The patch that this minibinder covered on its target, a CpsD/CapB family tyrosine-protein kinase from Betaproteobacteria, ran from a helix rich in arginine and lysine across neighbouring loops and short stretches of strand. Every structure here was modelled, and every verdict on binding came from computation rather than experiment.

Target: MPTVWMISGNKGSVGKSAISIALIQTLLTANGESSVSVIDGDRRTPDVHRICLRRLPAKVLDFRRLRPDSPQSMVEDDYFDELYRKLRISDHVVINTPDGADDQLMGWFDSTLQCTESLSQSEDDIDVHFKFLYVMNTGEDGLEYLTQLAARFQMLYPVRNLYFGSVERFRAFNEIYAQQFKAVLDFPVLHAYEYDNIKRYRLLPQDFVDLKWSRAMPDVVTPRVLSRKRVQDWLAEANDTFSVPMYEDSSNLNQGISE

Starting binder, 78 residues: SSDLDEIEKYAEKILAEVKALDDPEEFQQFKNLIDKVKKKMKAEGLSSLDDFKKLFKKAAKKAFGDDEAVEKVLEKLQ

A model of the two together, with the target as the first chain:
């Protein structure tokens, strides 16, 4: 059953690209090398696309071109066609969203949900799961938008990006909003040095750890052993964090253990 | 079996033809599609090259539609 992962968040400095890359790697590790496709909605800074293109299908779509106050445009249809294509070749599609396109994305998402529901009733029967990861810093500004998303989408997981502080520093979220969610994810810290090298060398994190790029990319400097260990530890923590939303539907297979 | 070897050889031929298009996105898409067809074959107990060819052509048409470059690749592969 294909799953679309939407990586959202208000404000551009919340680290959506890092969450996207870690999730992509987690899904590849769990489901196999050919299980993931990527849509990078950030044309201005398409780091997710740059990192992924050598290893998996990855496309840049400029979500800022969506017009929420206009009649249905060919842009919306073209973007759905790209998503549909990726759903045909991958069990998981990860969508990195740009900053400041909230209204455009909500409109496109509602149309996309209707289209996938219509197709699930047809001969080609794609039953698609949509899962939202809403990435937060310790600020309060994005929490109203989080509420709007949570009212519209059932499978939404707030993500505290611990780069910005320990769990306790997300005070407004913890005090006012956290209780309304089944699960809140805590995303582990990776030092900027290692993350900047992953972006600079355009590598998936496991390829950085495993040195799989050295044969095909001779100009890439071999990472220090400690740097590879830090990335490996970060991925292990991220894998644990993402296991919650990844296996939520398999909770129906709770094996009847609740007897 | 020798059928699995023939499927791998044919899959390599597909990817070689797609690589000639010099489009990294298309290469990765075809790679994913080949693996998805292999998984479907295993799940359905299919193992022949003829089954792979039929399933792959159907899956490629469904995923990519009437893309001219894709059709050219499929024509070269029979």
């Amino acid at each position: 059953m294909p799953t679309v992962w939407m990586i959202s968040g208000n404000k551009g400095s919340v680290g959506k690209s890092a969450i996207s890359i870690a999730l992509i790697q987690t899904l590849l590790t769990a489901n196999g090398e050919s299980s993931v496709s990527v849509i990078d909605g950030d044309r201005r800074t398409p780091d997710v696309h740059r990192i992924c293109l050598r290893r998996l299908p990855a496309k840049v779509l400029d979500f800022r071109r969506l017009r929420p106050d206009s009649p249905q445009s060919m842009v919306e249809d073209d973007y759905f066609d790209e998503l549909y294509r990726k759903l045909r070749i991958s069990d998981h599609v990860v969508i990195n969203t740009p900053d400041g396109a909230d209204d455009q994305l909500m409109g496109w998402f509602d149309s996309t949900l209707q289209c996938t529901e219509s197709l699930s009733q047809s001969e080609d029967d794609i039953d698609v799961h949509f899962k939202f990861l809403y990435v937060m810093n310790t600020g309060e500004d994005g929490l109203e938008y989080l509420t709007q998303l949570a009212a519209r989408f059932q499978m939404l997981y707030p993500v505290r990006n611990l780069y910005f502080g320990s769990v306790e520093r997300f005070r407004a979220f913890n005090e006012i909003y956290a209780q309304q969610f089944k699960a809140v994810l805590d995303f582990p810290v990776l030092h900027a040095y290692e993350y900047d090298n992953i972006k600079r060398y355009r590598l998936l994190p496991q390829d950085f750890v495993d040195l799989k790029w050295s044969r095909a990319m001779p100009d890439v400097v071999t990472p220090r052993v400690l740097s590879r260990k830090r990335v490996q530890d970060w991925l292990a923590e991220a894998n644990d964090t993402f296991s919650v939303p990844m296996y939520e539907d398999s909770s129906n297979l709770n094996q009847g253990i609740s007897e | 079996s020798s059928d699995l070897d023939e499927i791998e050889k044919y899959a390599e031929k597909i990817l070689a033809e797609v690589k000639a298009l010099d489009d990294p996105e298309e290469f990765q898409q075809f790679k994913n599609l080949i693996d998805k067809v292999k998984k479907k074959m295993k799940a359905e107990g299919l193992s022949s090259l003829d089954d792979f060819k039929k399933l792959f052509k159907k899956a490629a048409k469904k995923a990519f539609g009437d893309d001219e470059a894709v059709e050219k690749v499929l024509e070269k592969l029979q």

The binder's second helix lay across the target's Pro57 and Ile89, reaching Leu53 and Ala58 near its start and Ser34 further along. Its third helix met the target's Arg85, Arg88 and Ile89. Each mutant was built on the best design so far and compared with it.

The first mutant was E25N+Q29E, and predicted affinity rose. In the binder's second helix, Glu25 had formed a salt bridge with the target's Lys86 but sat close to the like charge of Glu82. Neutral Asn25 hydrogen-bonded to Lys86 and the Ala58 backbone. One turn along, Glu29 replaced glutamine's hydrogen bond to Lys86 with salt bridges to Lys86 and Arg85, though it too lay near Glu82. Moving the acid probably suited this basic helix, but neither mutation was tested alone. Elsewhere, the binder's Asn32 lost a hydrogen bond to the target's Val36 backbone. Both mutations were kept.

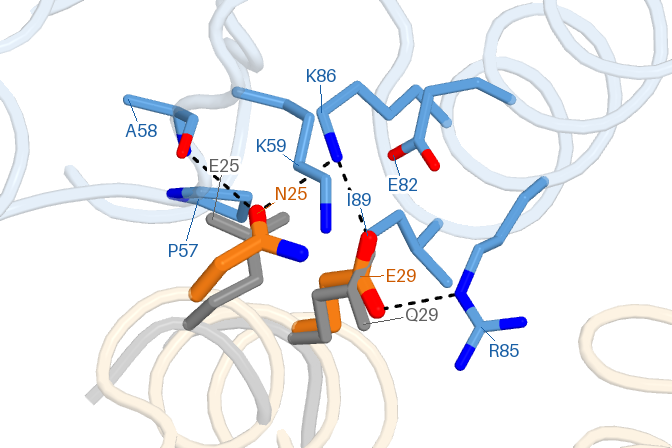
E25N+Q29E near the target's Ala58, Glu82, Arg85 and Lys86, with old side chains gray, new ones orange and target residues blue. These views use one predicted model apiece and draw its polar contacts as dashes; a bond that most other predictions lack is treated as absent in the text.

With E26N+E44D, predicted binding was essentially unchanged. The binder's Glu26 had formed a salt bridge with the target's Arg85, which Asn26 only grazed, and position 44 had no lasting target contact either way. That bridge seemed dispensable, and the pair was not adopted.

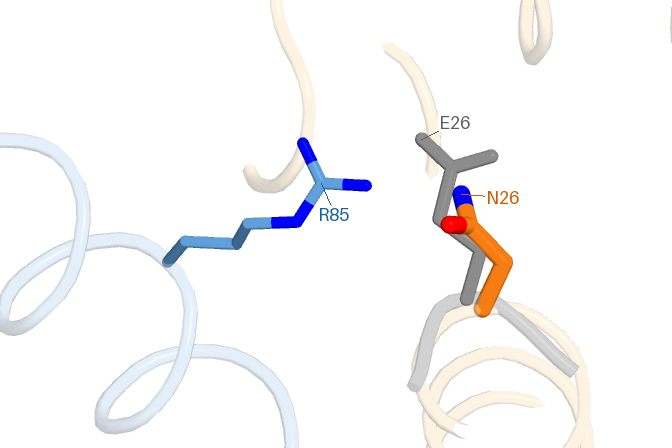
E26N beside the target's Arg85.

A20K+N32Q was superior by the score. Position 20, in the binder's first helix, made no stable contact as alanine or lysine. Gln32, longer than asparagine by a methylene, kept the packing against the target's Ser34, Pro57 and Ile89 and the hydrogen bond to Ser90, and recovered the bond to the Val36 backbone. It was the likelier contributor, although an indirect effect of Lys20 could not be excluded. This became the best design so far.

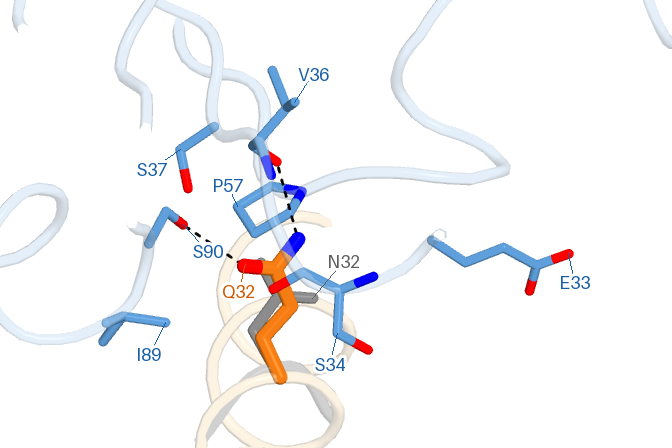
N32Q among the target's Ser34, Val36, Pro57, Ile89 and Ser90.

For N25R+A63D, computed binding went down sharply. No reliable bound arrangement emerged, so only the old contacts offered clues. Arginine would have put a long, positive side chain where the binder's Asn25 bonded to the target's Lys86. In the third helix, aspartate would have put a charge where Ala63 touched the hydrophobic Ile89.

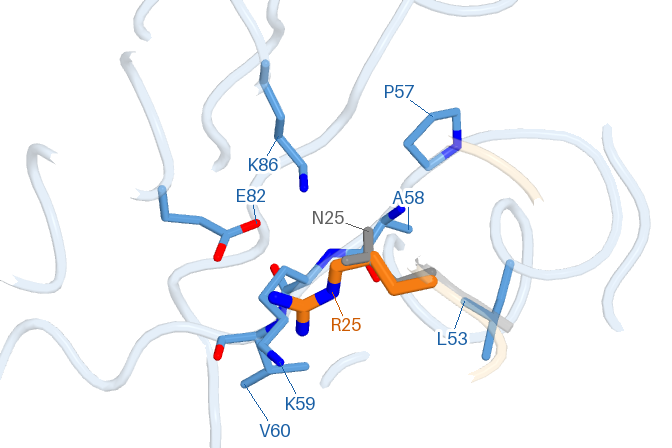
N25R laid onto the earlier design's pose, near the target's Ala58, Glu82 and Lys86.

N25P+Q32Y greatly reduced predicted binding. The model could not place this binder with confidence either. Proline lacks the amide group with which Asn25 bonded to the target's Ala58 and Lys86, and tyrosine may have been too bulky for Gln32's place between Ser34 and Pro57.

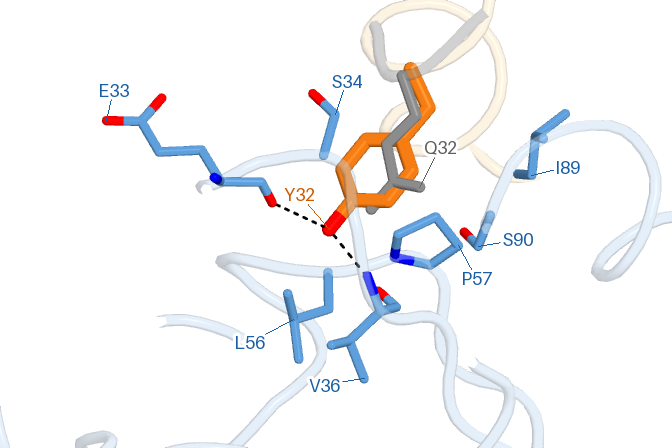
Q32Y with the target's Ser34, Val36, Pro57 and Ser90.

Predicted affinity fell steeply with E29Q+A63N. Back as glutamine, binder position 29 had a hydrogen bond to the target's Lys86 instead of a salt bridge, and no longer leaned on Arg85. Asn63 bonded to Arg88 but gave up alanine's contact with Ile89. The new hydrogen bond apparently did not make up for what the pair removed.

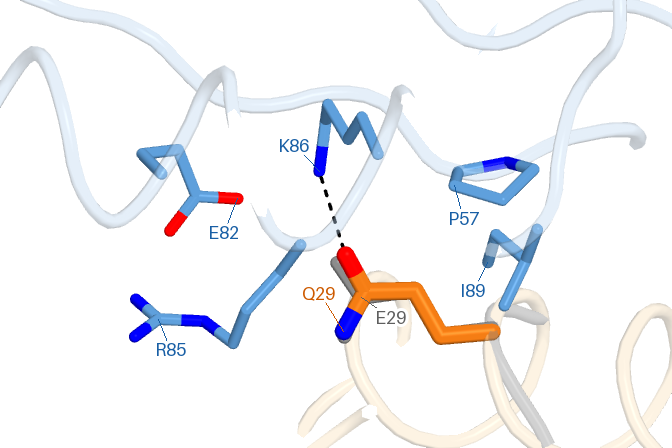
E29Q near the target's Pro57, Arg85, Lys86 and Ile89.

P24E+N25E was inferior by the score. At the start of the binder's second helix, Glu24 kept proline's contact with the target's Leu53 and added Arg54. Glu25 formed a salt bridge with Lys86, but lost the Ala58 backbone bond and brought negative charge back beside Glu82. That repulsion was a plausible cost, as was losing a proline, which often suits the beginning of a helix.

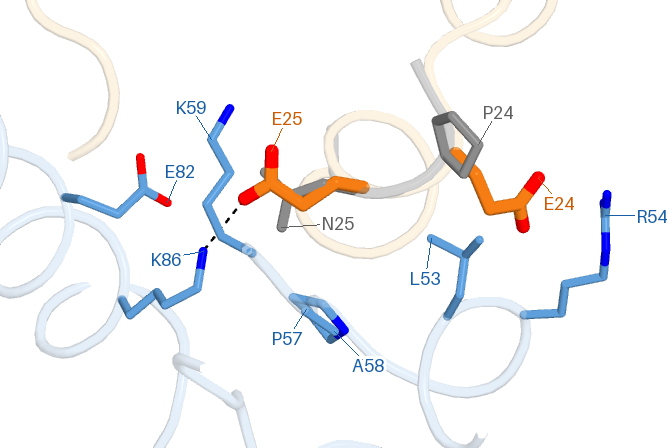
P24E+N25E against the target's Leu53, Arg54, Ala58, Glu82 and Lys86.

E29N+Q32S sent computed binding far down. Both mutations shortened side chains in the middle of the binder's second helix. Asn29 still hydrogen-bonded to the target's Lys86 but no longer reached Pro57 or Arg85. Ser32 touched only Pro57, leaving Val36 and Ser90 without their hydrogen bonds. New polar contacts from the binder's Asn25 and Glu26 did not rescue it.

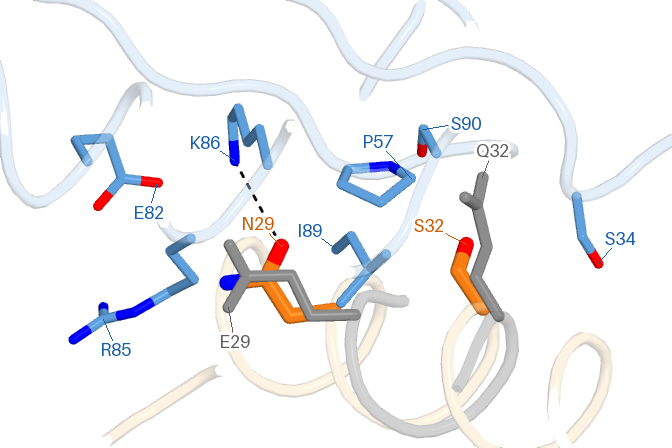
E29N+Q32S with the target's Ser34, Pro57, Lys86 and Ser90.

E29A+F64Y left predicted binding about the same. The binder's Ala29 kept only the contact with the target's Pro57, and Tyr64, in the third helix, rested on Arg85 without phenylalanine's contact with Ile89. These losses did not explain the tie. Perhaps relief from Glu82 repulsion or alanine's preference for helices compensated, or perhaps tyrosine did. Either way, the salt bridge from position 29 was not indispensable. The best design so far stayed in place.

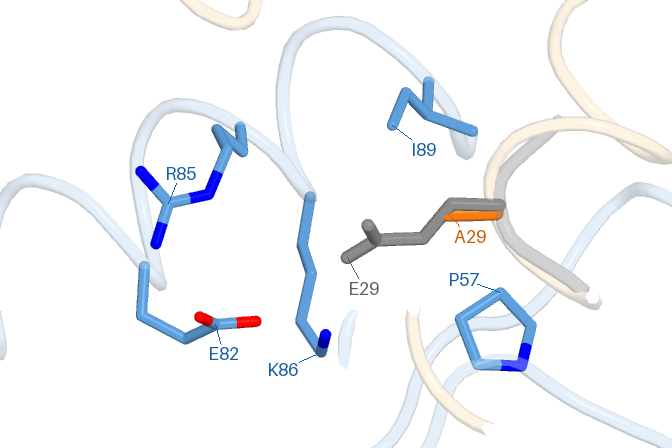
E29A near the target's Pro57, Glu82 and Lys86.

Predicted binding was reduced by N25E+Q32N, which restored two starting residues. The binder's Glu25 bonded to the target's Ala58 backbone and Lys86, but again sat near Glu82. Asn32 was well connected, bonding to Ser90 and the backbones of Ser34 and Val36. The Val36 bond was therefore not unique to glutamine, and the charge at position 25 or asparagine's poorer fit to a helix may have mattered more.

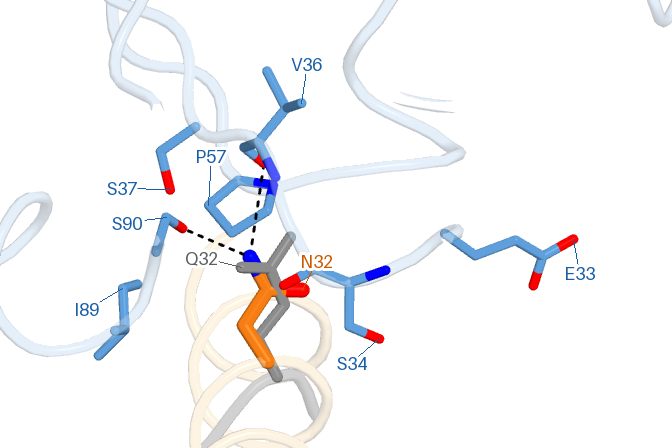
Q32N among the target's Ser34, Val36, Pro57 and Ser90.

The triple mutant P24A+Q32N+A63K was far inferior by the score. It yielded no trustworthy model of the complex. Lys63 would have brought positive charge toward the target's Arg85 and Arg88, a plausible problem, but the binder had also lost Pro24 from against Leu53 and had a shorter amide at position 32.

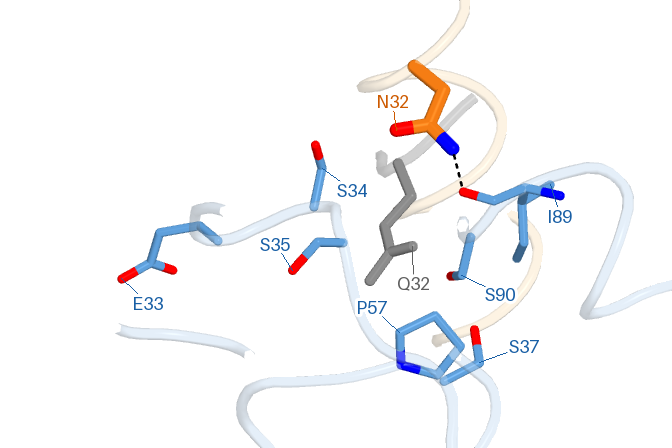
Q32N near the target's Ser34, Pro57, Ile89 and Ser90.

With Q32M+L33I+D35E, predicted affinity fell. All these positions lay in the binder's second helix. Met32 occupied glutamine's site but lacked its hydrogen bonds to the target's Val36 and Ser90. Ile33 settled against Ile89, which leucine had only brushed, while Glu35 lost aspartate's hydrogen bond to Ser34. Trading polar bonds for hydrophobic packing seemed a poor exchange beside these loops.

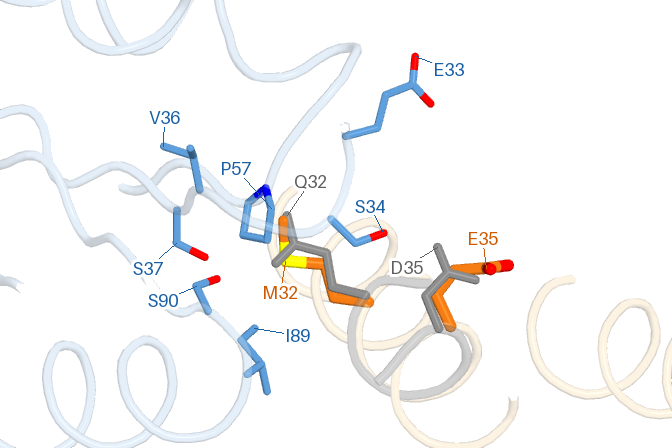
Q32M+D35E by the target's Ser34, Val36, Ile89 and Ser90.

Computed binding went up for Q28N+D35E+F64W. The binder's Gln28 had hydrogen-bonded to the target's Arg54 backbone. The shorter Asn28 bonded instead to the backbones of Leu53 and Leu56, while still lying against Leu56 and Pro57. Trp64 offered a larger ring to the same Arg85 and Ile89 that phenylalanine had touched. Glu35 rested on Ser34 without a hydrogen bond. The backbone bonds and the larger ring were both plausible gains, but their effects could not be separated. All three mutations were carried forward.

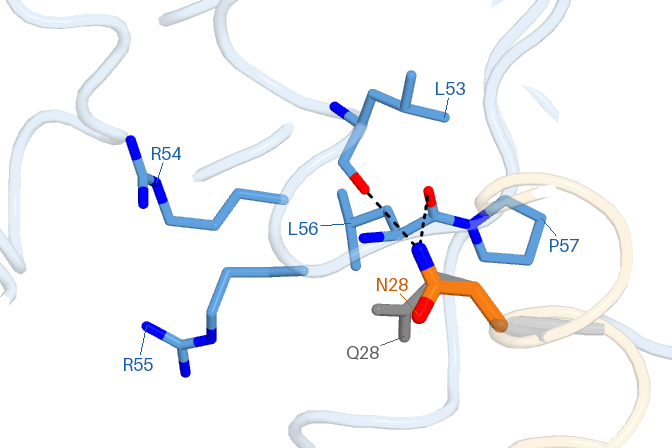
Q28N along the target's Leu53, Arg54, Leu56 and Pro57.

E29R+Q32S brought a large fall in predicted affinity. The binding geometry was too uncertain to read contacts from. Arginine would have reversed the binder's charge opposite the target's Arg85 and Lys86, and serine was probably too short to replace Gln32's bonds to Val36 and Ser90.

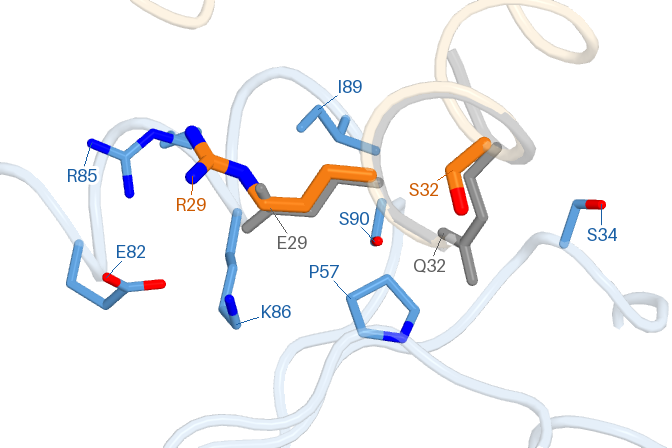
E29R+Q32S laid onto the earlier design's pose, near the target's Ser34, Arg85, Lys86 and Ser90.

For K62H+W64D, predicted binding was reduced. In the binder's third helix, His62 replaced lysine's like-charge encounter with the target's Arg88 with a hydrogen bond, but lost the salt bridge to Asp124. Asp64 gained a salt bridge to Arg85 at the expense of tryptophan's packing on Arg85 and Ile89. Charge pairing alone appeared insufficient to replace the ring and the lysine together.

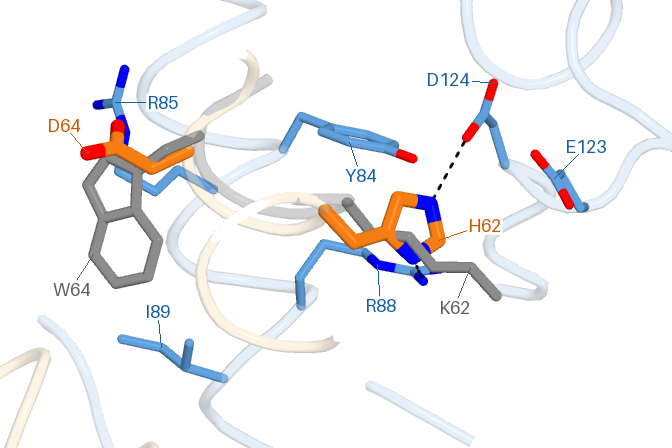
K62H+W64D with the target's Arg85, Arg88, Ile89 and Asp124.

Computed binding went down a long way with E29D+Q32N+A63T. The binder's Asp29 kept the salt bridge to the target's Lys86, and the proximity to Glu82, but lost contact with Pro57 and Arg85. Asn32 remained well bonded. Thr63 lay against Arg85 and Arg88 instead of Ile89, and Trp64 also left Ile89. Altered packing may have been responsible, and each new residue also favors a helix less than the one it replaced.

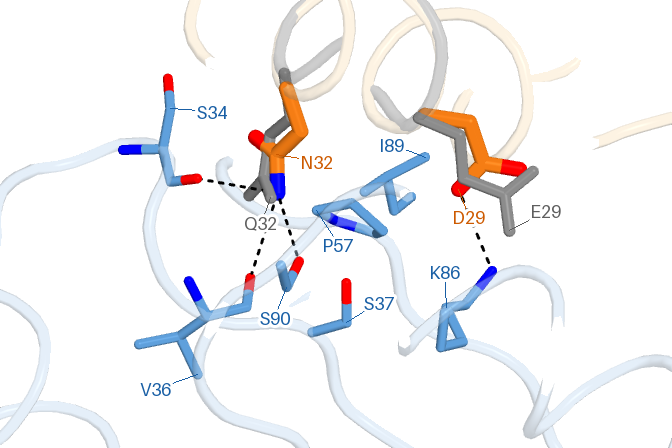
E29D+Q32N near the target's Ser34, Val36, Lys86 and Ser90.

N25R+Q32L was much inferior by the score. No dependable complex was predicted. Arginine again put a positive charge at a binder position facing the target's Lys86, and leucine's side chain could make none of Gln32's hydrogen bonds. Either could have been responsible.

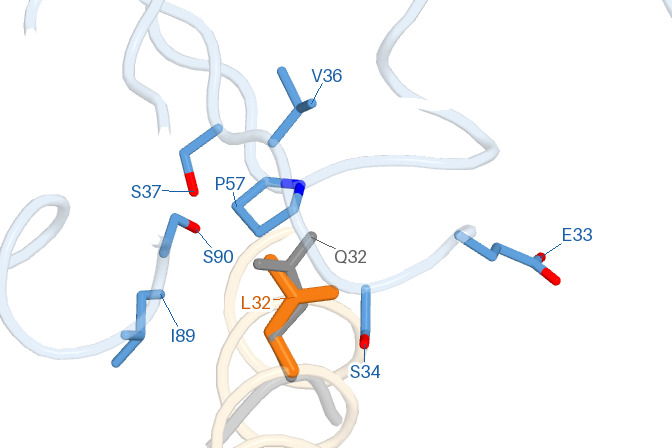
Q32L among the target's Ser34, Val36, Pro57 and Ser90.

The best design overall carried A20K+E25N+Q28N+Q29E+N32Q+D35E+F64W. Its predicted binding was greatly improved over the start, and its interface was modelled with confidence.

Final binder: SSDLDEIEKYAEKILAEVKKLDDPNEFNEFKQLIEKVKKKMKAEGLSSLDDFKKLFKKAAKKAWGDDEAVEKVLEKLQ

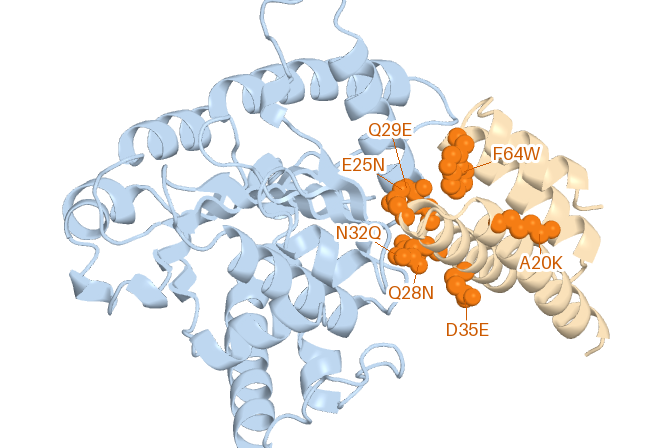
The whole final complex, with the target pale blue, the binder pale orange and side chains that differ from the start as orange spheres.

Because mutations always came in groups, these lessons remained inferences. Along the binder's second helix, the predictions favored amide side chains that hydrogen-bonded to the target's exposed backbone: Asn25 to Ala58, Asn28 to Leu53 and Leu56, and Gln32 to Val36, with further bonds from Asn25 to Lys86 and Gln32 to Ser90. Pro24 sat against Leu53, and Glu29 paired with Lys86 while packing on Pro57, Arg85 and Ile89, although alanine was tolerated there alongside Tyr64. In the third helix, they favored Lys62 reaching the target's Asp124, a small Ala63 against Ile89, and an aromatic ring at position 64 over Arg85, with tryptophan in the best design.

The predictions argued against arginine at binder positions 25 or 29, opposite the target's Lys86, and against glutamate or proline at 25. They also disfavored mutants with glutamine, asparagine or aspartate at 29, shorter, hydrophobic or aromatic residues at 32, larger polar or charged residues at 63, or aspartate in place of the ring at 64.